Client: The target is a formylmethanofuran dehydrogenase subunit E domain-containing protein from bacteria.

Target sequence: MKTITVLENGKKFEFSFEDMLKYHGVGYPGGVAHAFQVMQRAFPLLDDGKLLERRKIELVTAFPGPGGRDAFELVTRCVTDGRIHVDKDMPEAAGILESPHGRYYFRFTYKERHVIVTIRPGFVHQDFINMARRENRTEQEEKILAQMKQDMAKRLLDANPEDIYDAVIAE

Starting minibinder: MSEKDERRLESMSESELKAVLKVLQIRLVRLEEAYDDDDDDDIKKMIKTVEELIEAIEYLLKEFKEKNK

Structure prediction before any mutation:
């Protein structure tokens, strides 16, 4: 079982995807899965593979989705501590296909290092994009969209993070 | 590029601008590869937007280097 392990004043805290789902509840499992895999992609890069102090991680993102927000909050307390900035219209996310929940652009800062994680083109299926863009969806279309979100969560968890996201390290 | 976007970029530190530049350069390569495969007008528009942002950031980074000489 894959987990995210962080430190708080040297004490280890370990979080699974299931822990994040329990914290979040229902509604946005795709966003939770994205955040889990984003952290799997980014956190090893922030301090050369060392475990990170959870309360020192800063996040800037174009993705306001509540599933992702809750997953990041559980692991880092960034929402509670005010170490998150969300702006779905930020210019640095240009050229990333917009989902109904924003653009998959995530910049983490830890000490003096930045790690930027962005989704690779084509991972989000056109069927999802088309359904998400429909105005005045019927109740049945809402059910289909909910299933597409669950299917995306499964695809994300089955994939290696390196195949989902590009990552850039800068100091 | 909007006035809001310009203010955003101008508010960034040199290290933040360098990080964003690297990401946009990778994004451009990915978009160019996708355009070669599909010749999509939406992708072409994204390429133009990313190129404009790269140029703006390069200008701002050049200003940092000249200010520090």
């Amino acid at each position: 079982m894959k987990t995210i392990t962080v430190l708080e004043n040297g004490k280890k805290f370990e979080f699974s995807f299931e822990d994040m789902l329990k914290y979040h509840g229902v509604g946005y499992p795709g966003g939770v899965a994205h955040a889990f895999q984003v952290m799997q992609r980014a956190f090893p890069l922030l301090d050369d593979g060392k475990l990170l102090e959870r309360r020192k991680i800063e996040l800037v993102t174009a993705f306001p989705g509540p599933g992702g927000r809750d997953a990041f909050e559980l692991v880092t307390r960034c929402v509670t501590d005010g170490r998150i900035h969300v702006d779905k219209d930020m210019p640095e996310a240009a050229g990333i296909l917009e989902s109904p929940h924003g653009r998959y652009y995530f910049r983490f800062t830890y000490k003096e290092r930045h790690v930027i994680v962005t989704i690779r083109p084509g991972f989000v299926h056109q069927d999802f994009i088309n359904m998400a863009r429909r105005e005045n969806r019927t109740e049945q279309e809402e059910k289909i969209l909910a299933q597409m979100k669950q299917d995306m969560a499964k695809r994300l968890l089955d994939a290696n993070p390196e195949d989902i996201y590009d990552a850039v390290i800068a100091e | 590029m909007s006035e809001k976007d310009e203010r955003r970029l101008e508010s960034m530190s040199e290290s933040e601008l360098k990080a964003v530049l690297k990401v946009l350069q990778i994004r451009l390569v990915r978009l160019e590869e996708a355009y070669d495969d599909d010749d999509d007008d939406d992708i072409k528009k994204m390429i133009k937007t990313v190129e404009e942002l790269i140029e703006a950031i390069e200008y701002l980074l050049k200003e940092f280097k000249e200010k520090n000489k």

Consultant: Every structure and outcome here comes from a computer prediction, not from a measurement.

Client: The first round pairs S15->K with R30->W in binder helix 2. What do the original residues touch, and how does it go?

Consultant: S15 hydrogen-bonds to target H114, while R30 forms a salt bridge with target D166, rests on P121 and sits near the like-charged R120. The pair ranks lower, so the starting design remains the incumbent, the best so far. K15 reaches target E112 and E171, and W30 lies against target R120, P121 and D166. The D166 salt bridge goes, as does a hydrogen bond from binder K22 to the target backbone. Either loss may matter, and neither edit can be blamed alone.

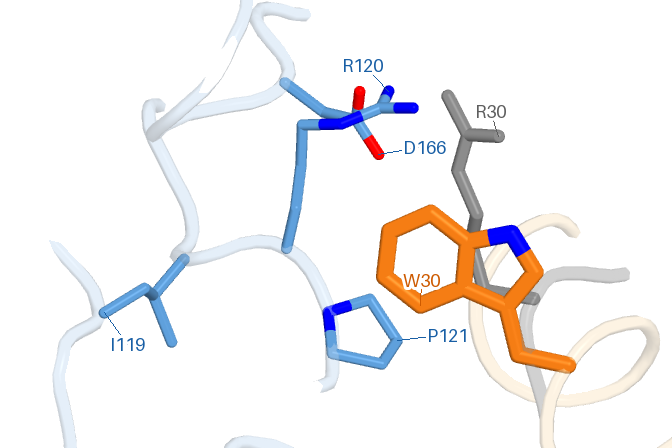
R30->W with target I119, R120, P121 and D166, showing the old side chain in gray, the new in orange and target residues in blue. Only one of the repeated predictions is pictured each time, with dashes for its possible hydrogen bonds; a bond that most other predictions lack is treated as absent in the text.

Client: Binder K22 leans on target V168 and hydrogen-bonds to the backbone of I169. What about K22->Y?

Consultant: It is predicted to weaken binding. Tyrosine keeps the V168 contact but drops the hydrogen bond, and the salt bridge from binder E16 to target R107 also disappears. The ring apparently does not make up for those polar links.

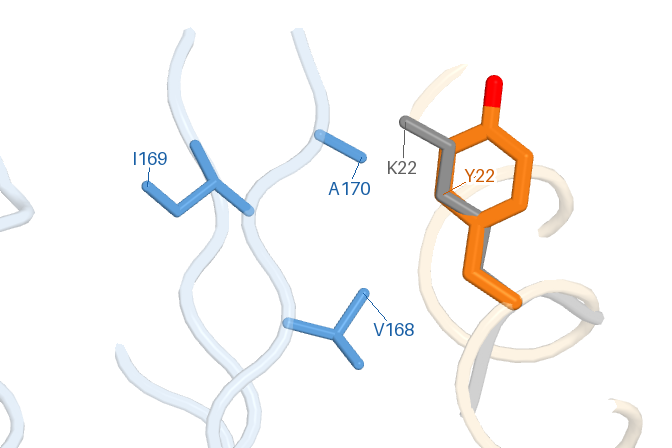
K22->Y beside target V168, I169 and A170.

Client: In binder helix 3, M46 rests against G95 in a target loop. How does M46->Q fare?

Consultant: It comes out behind in the prediction. Glutamine only grazes G95. Binder R27 and T49 gain contacts with that loop, but E16 loses its salt bridge. A polar amide with no hydrogen-bond partner is probably a poor substitute for methionine's nonpolar packing.

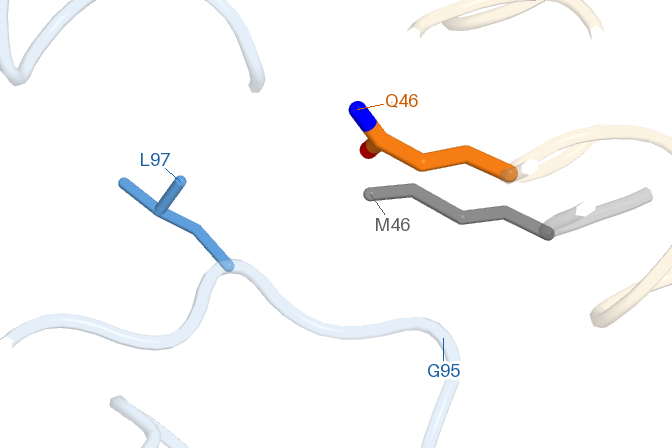
M46->Q near target G95 and L97.

Client: Next come K22->F and I26->K together. K22 has its contacts with target V168 and I169, and I26 lies against target D166.

Consultant: That design is far less likely to bind, by the model. F22 still meets V168 but lacks the hydrogen bond, and K26 finds no lasting contact, despite the negative charge on D166. Giving up both interactions plausibly explains the drop, though their shares cannot be separated.

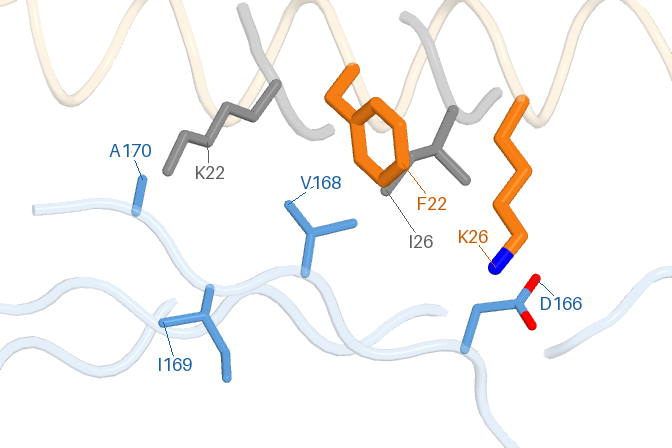
K22->F and I26->K with target D166, V168, I169 and A170.

Client: What does E6->Q do? E6 is in binder helix 1 and has no consistent contact with the target.

Consultant: The design ranks about level, and the incumbent stays. Q6 makes no lasting contact either, which is probably why removing the charge matters little.

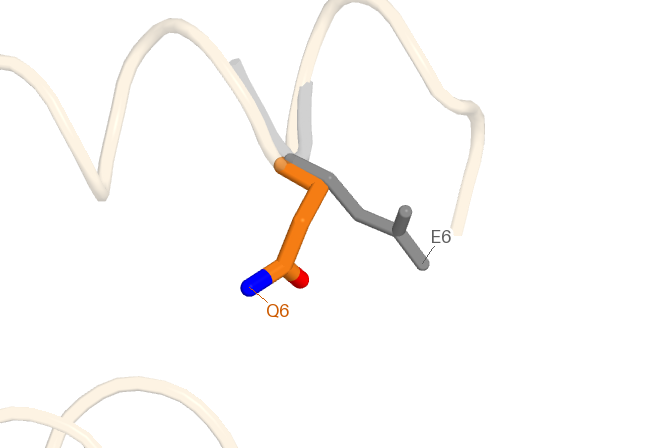
E6->Q on the binder, with no target residue near enough to draw.

Client: And R30->P, replacing the arginine that bridges to target D166 and touches P121?

Consultant: Predicted binding is essentially unchanged, and the edit is not kept. Proline retains only the P121 contact, while binder R27 gains a hydrogen bond to the backbone of target G95, and binder M46 and V50 meet target A94. Those gains, with relief from repulsion by target R120, may offset the lost salt bridge and proline's usual strain on a helix.

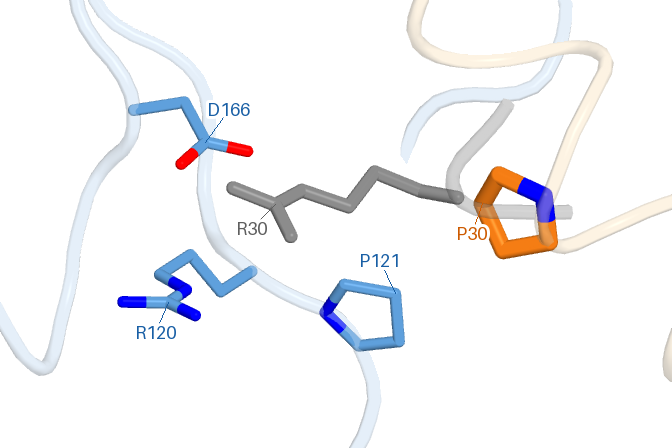
R30->P alongside target R120, P121 and D166.

Client: Binder E16, early in helix 2, forms a salt bridge with target R107. What happens with E16->P?

Consultant: It ranks lower. P16 touches target H114, and binder S15 gains a hydrogen bond to the backbone of target E171. The missing charge pair is a likely cost, and proline may also disturb the helix.

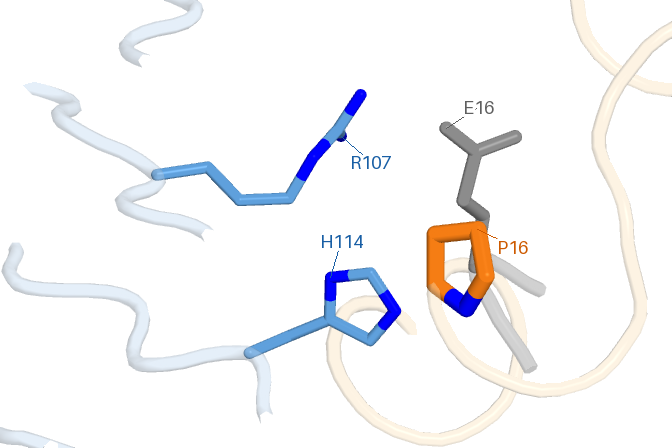
E16->P with target R107 and H114.

Client: E32->K reverses a charge farther along binder helix 2, where the glutamate has no regular partner on the target. Does it register?

Consultant: The prediction is about even, so the incumbent stands. Lysine finds no partner either, suggesting that this position has little part in the interface.

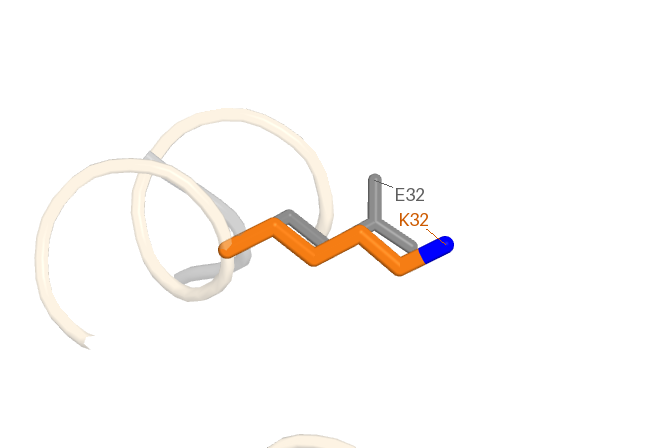
E32->K, with no target residue within drawing distance.

Client: Binder V23 sits against the target strand residues I116, T118 and V168. How about V23->K?

Consultant: It is predicted to weaken binding sharply. The model can no longer place the binder reliably, so there are no new contacts to read. The likely trouble is a long, charged side chain forced onto a largely nonpolar patch, where it would shed water with little in return.

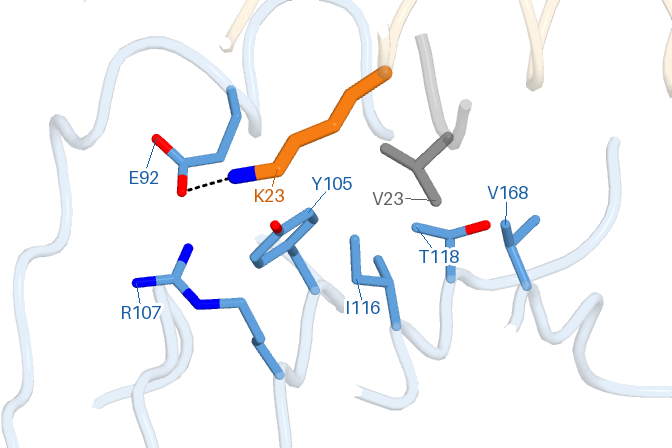
V23->K among target E92, Y105, R107, I116, T118 and V168.

Client: One helical turn earlier, binder A19 touches target H114 and I116. What comes of A19->V?

Consultant: It comes out ahead in the prediction and becomes the incumbent. Valine contacts target A170 instead. Helix 1 also changes partners: binder K4 and R8 form salt bridges with target D89 and D87, respectively. R8 leaves target E92 and the like-charged R107, and binder D5 leaves target P91. The slightly larger nonpolar side chain may seat the whole binder differently.

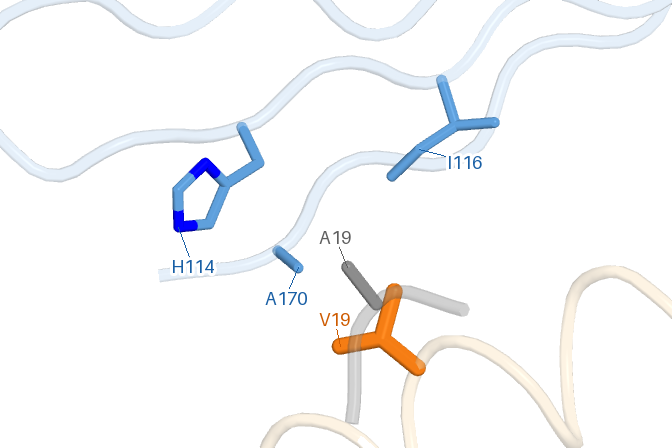
A19->V next to target H114, I116 and A170.

Client: With V19 in place, the next round is V50->Q in helix 3. That valine only brushes target A94 and G95.

Consultant: The design ranks far lower, and no dependable bound arrangement emerges. Such light contacts do not explain so large a drop. Perhaps V50 supports the binder's own helix packing, or a longer polar group cannot fit beside the target loop.

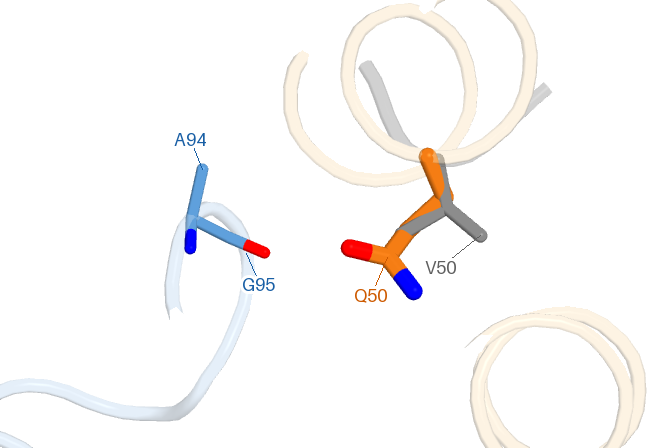
V50->Q near target A94 and G95.

Client: Binder L24, in helix 2, makes glancing contact with target E92 and A94. What about L24->F?

Consultant: This design is more likely to bind, by the model, so F24 joins V19 in the incumbent. Phenylalanine settles against both residues, probably filling space that leucine leaves open. Binder D5 regains target P91 and binder M12 meets target E92, although binder L53 loses its packing against P91.

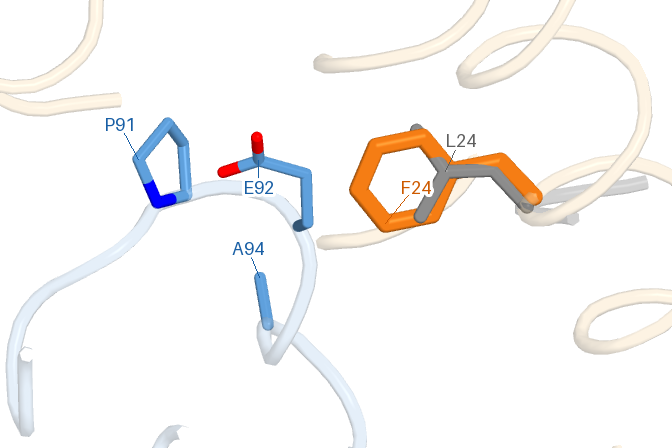
L24->F with target P91, E92 and A94.

Client: M46->Q now returns on this incumbent, where the methionine still lies against target G95. What is the result?

Consultant: It comes out far behind in the prediction. Glutamine again only skims G95, while binder L53 picks up target A94. Lost packing with no hydrogen bond in exchange remains the likely cause, but the contacts do not show why the penalty is larger here.

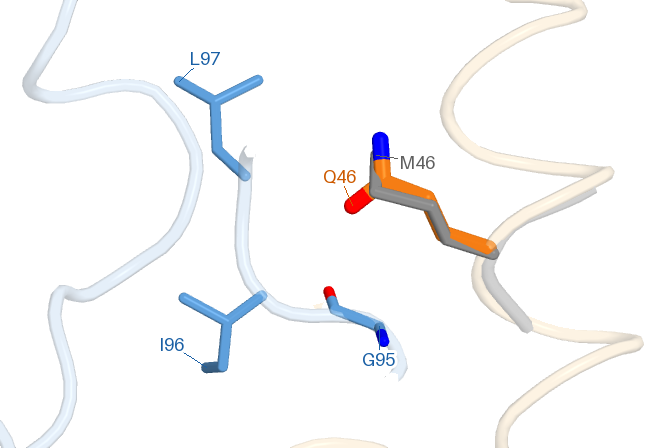
M46->Q beside target G95, I96 and L97.

Client: What about R30->W alone? The arginine currently touches target P121 and D166, keeps its salt bridge to D166 and remains near R120.

Consultant: The design is much less likely to bind, by the model, which cannot settle on a position for the binder. Since proline is tolerated on the starting design, the lost salt bridge may not be the whole story. Tryptophan's bulk could be hard to accommodate here.

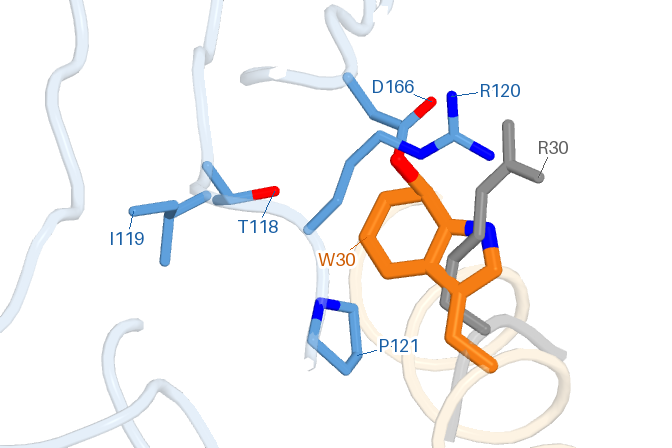
R30->W with target T118, I119, R120, P121 and D166.

Client: The next round combines R8->M and L31->F. Binder R8 pairs with target D87 and rests on P91, while binder L31 touches target P121.

Consultant: Together they rank far lower, leaving the binder's placement uncertain. Methionine cannot keep the salt bridge, and phenylalanine might crowd P121. Either could be responsible, as neither is tried alone.

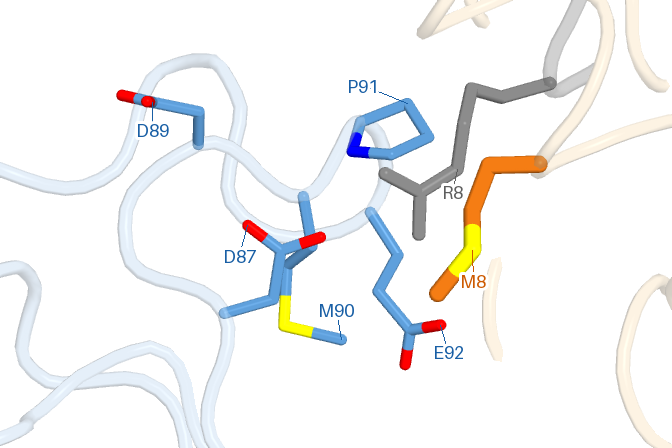
R8->M near target D87, D89, M90, P91 and E92.

Client: Binder R27, in helix 2, now hydrogen-bonds to the backbone of target E92 and A94 and lies along G95 and I96. How does R27->T do?

Consultant: It is predicted to weaken binding. Threonine still touches G95 and I96, but the hydrogen bonds vanish. Binder R30 and L31 also lose packing against target D166 and P121, respectively. Arginine's reach and multiple hydrogen-bond donors probably suit this loop's backbone in a way that short threonine cannot.

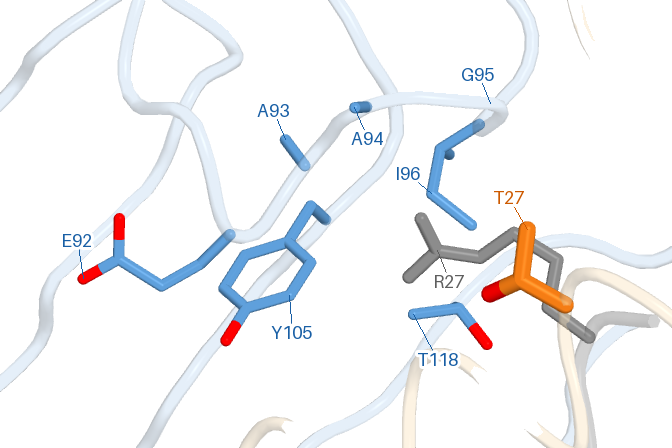
R27->T with the target loop from E92 to I96, plus Y105 and T118.

Client: In helix 3, D42->V comes with L53->H. Binder D42 just grazes target Q126, and binder L53 lightly touches target P91 and A94.

Consultant: The pair ranks higher, and both edits enter the incumbent. H53 sits against target A94, as binder T49 now does, while V42 has only faint contact with target L97 and Q126. Binder R27 loses its contact with target G95. Closer packing around A94 may be the benefit, but removing the charge at binder position 42 could also contribute, so neither edit gets sole credit.

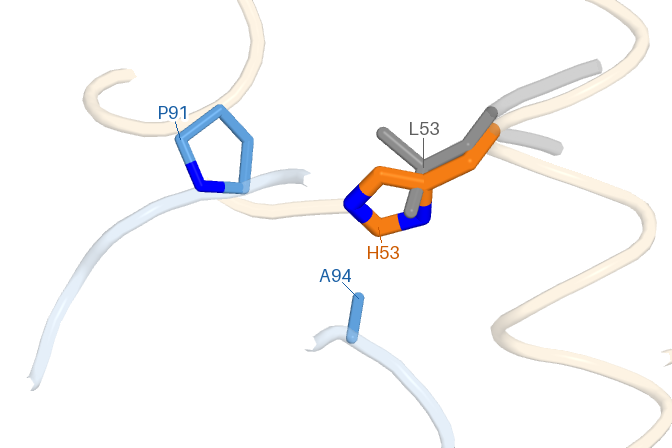
L53->H beside target P91 and A94.

Client: And M46->Q on this incumbent, where the methionine contacts both target G95 and L97?

Consultant: It ranks about the same, so the incumbent keeps methionine. This time glutamine both lies against G95 and hydrogen-bonds to its backbone. Binder A34 also meets target P121, and binder T49 meets G95. A satisfied amide may explain why an edit that is costly in earlier designs is neutral in this one.

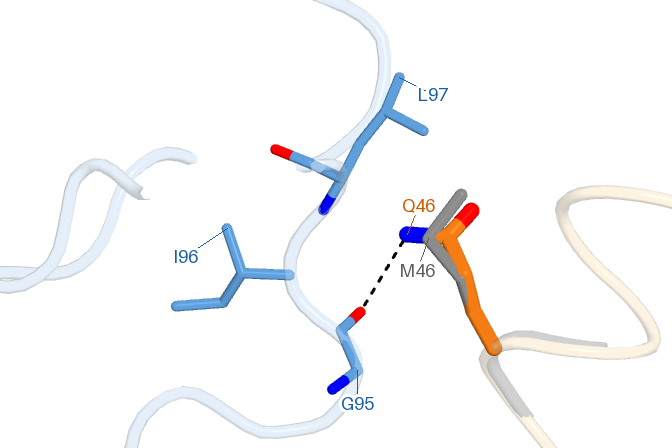
M46->Q with target G95, I96 and L97.

Client: Which design is best overall?

Consultant: The one carrying A19->V, L24->F, D42->V and L53->H. It ranks far higher than the start, and its interface is predicted with confidence.

Final sequence: MSEKDERRLESMSESELKVVLKVFQIRLVRLEEAYDDDDDDVIKKMIKTVEEHIEAIEYLLKEFKEKNK

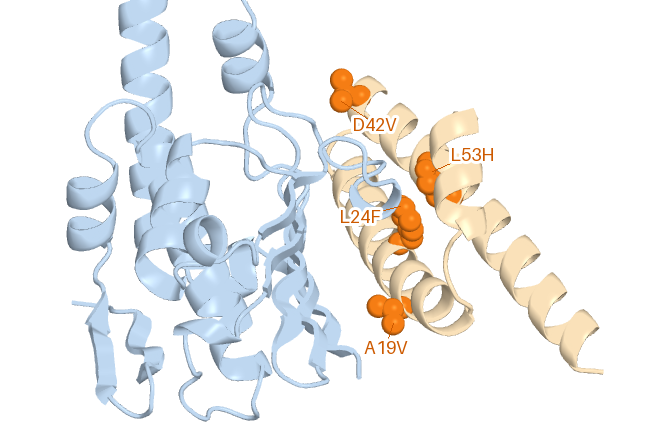
The whole final complex, with the target in pale blue, the binder in pale orange and side chains that differ from the start as orange spheres.

Client: So what does this target want from a binder?

Consultant: The predictions favor a nonpolar face on binder helix 2: valines at 19 and 23 against target A170, I116 and V168, phenylalanine at 24 against target E92 and A94, and probably isoleucine at 26. Long basic side chains border that face, with binder K22 on target V168, binder R27 hydrogen-bonding to the backbone of target E92 and A94, and binder R30 by target D166, though that salt bridge appears dispensable in the starting design.

The other helices flank the target loop from P91 to L97. In the favored design, binder D5, R8 and L9 cover P91, with R8 also bridging to target D87. Binder T49 and H53 meet A94, the histidine being favored in company with V42. Methionine is the safer choice at binder position 46, where glutamine draws level only in the design that lets it hydrogen-bond to target G95.

On the binder, the predictions argue against lysine at 23, glutamine at 50, tryptophan at 30, aromatic rings at 22, proline at 16 and a short side chain at 27, as well as methionine at 8 combined with phenylalanine at 31. The charge edits at 6 and 32, away from the target, make little predicted difference.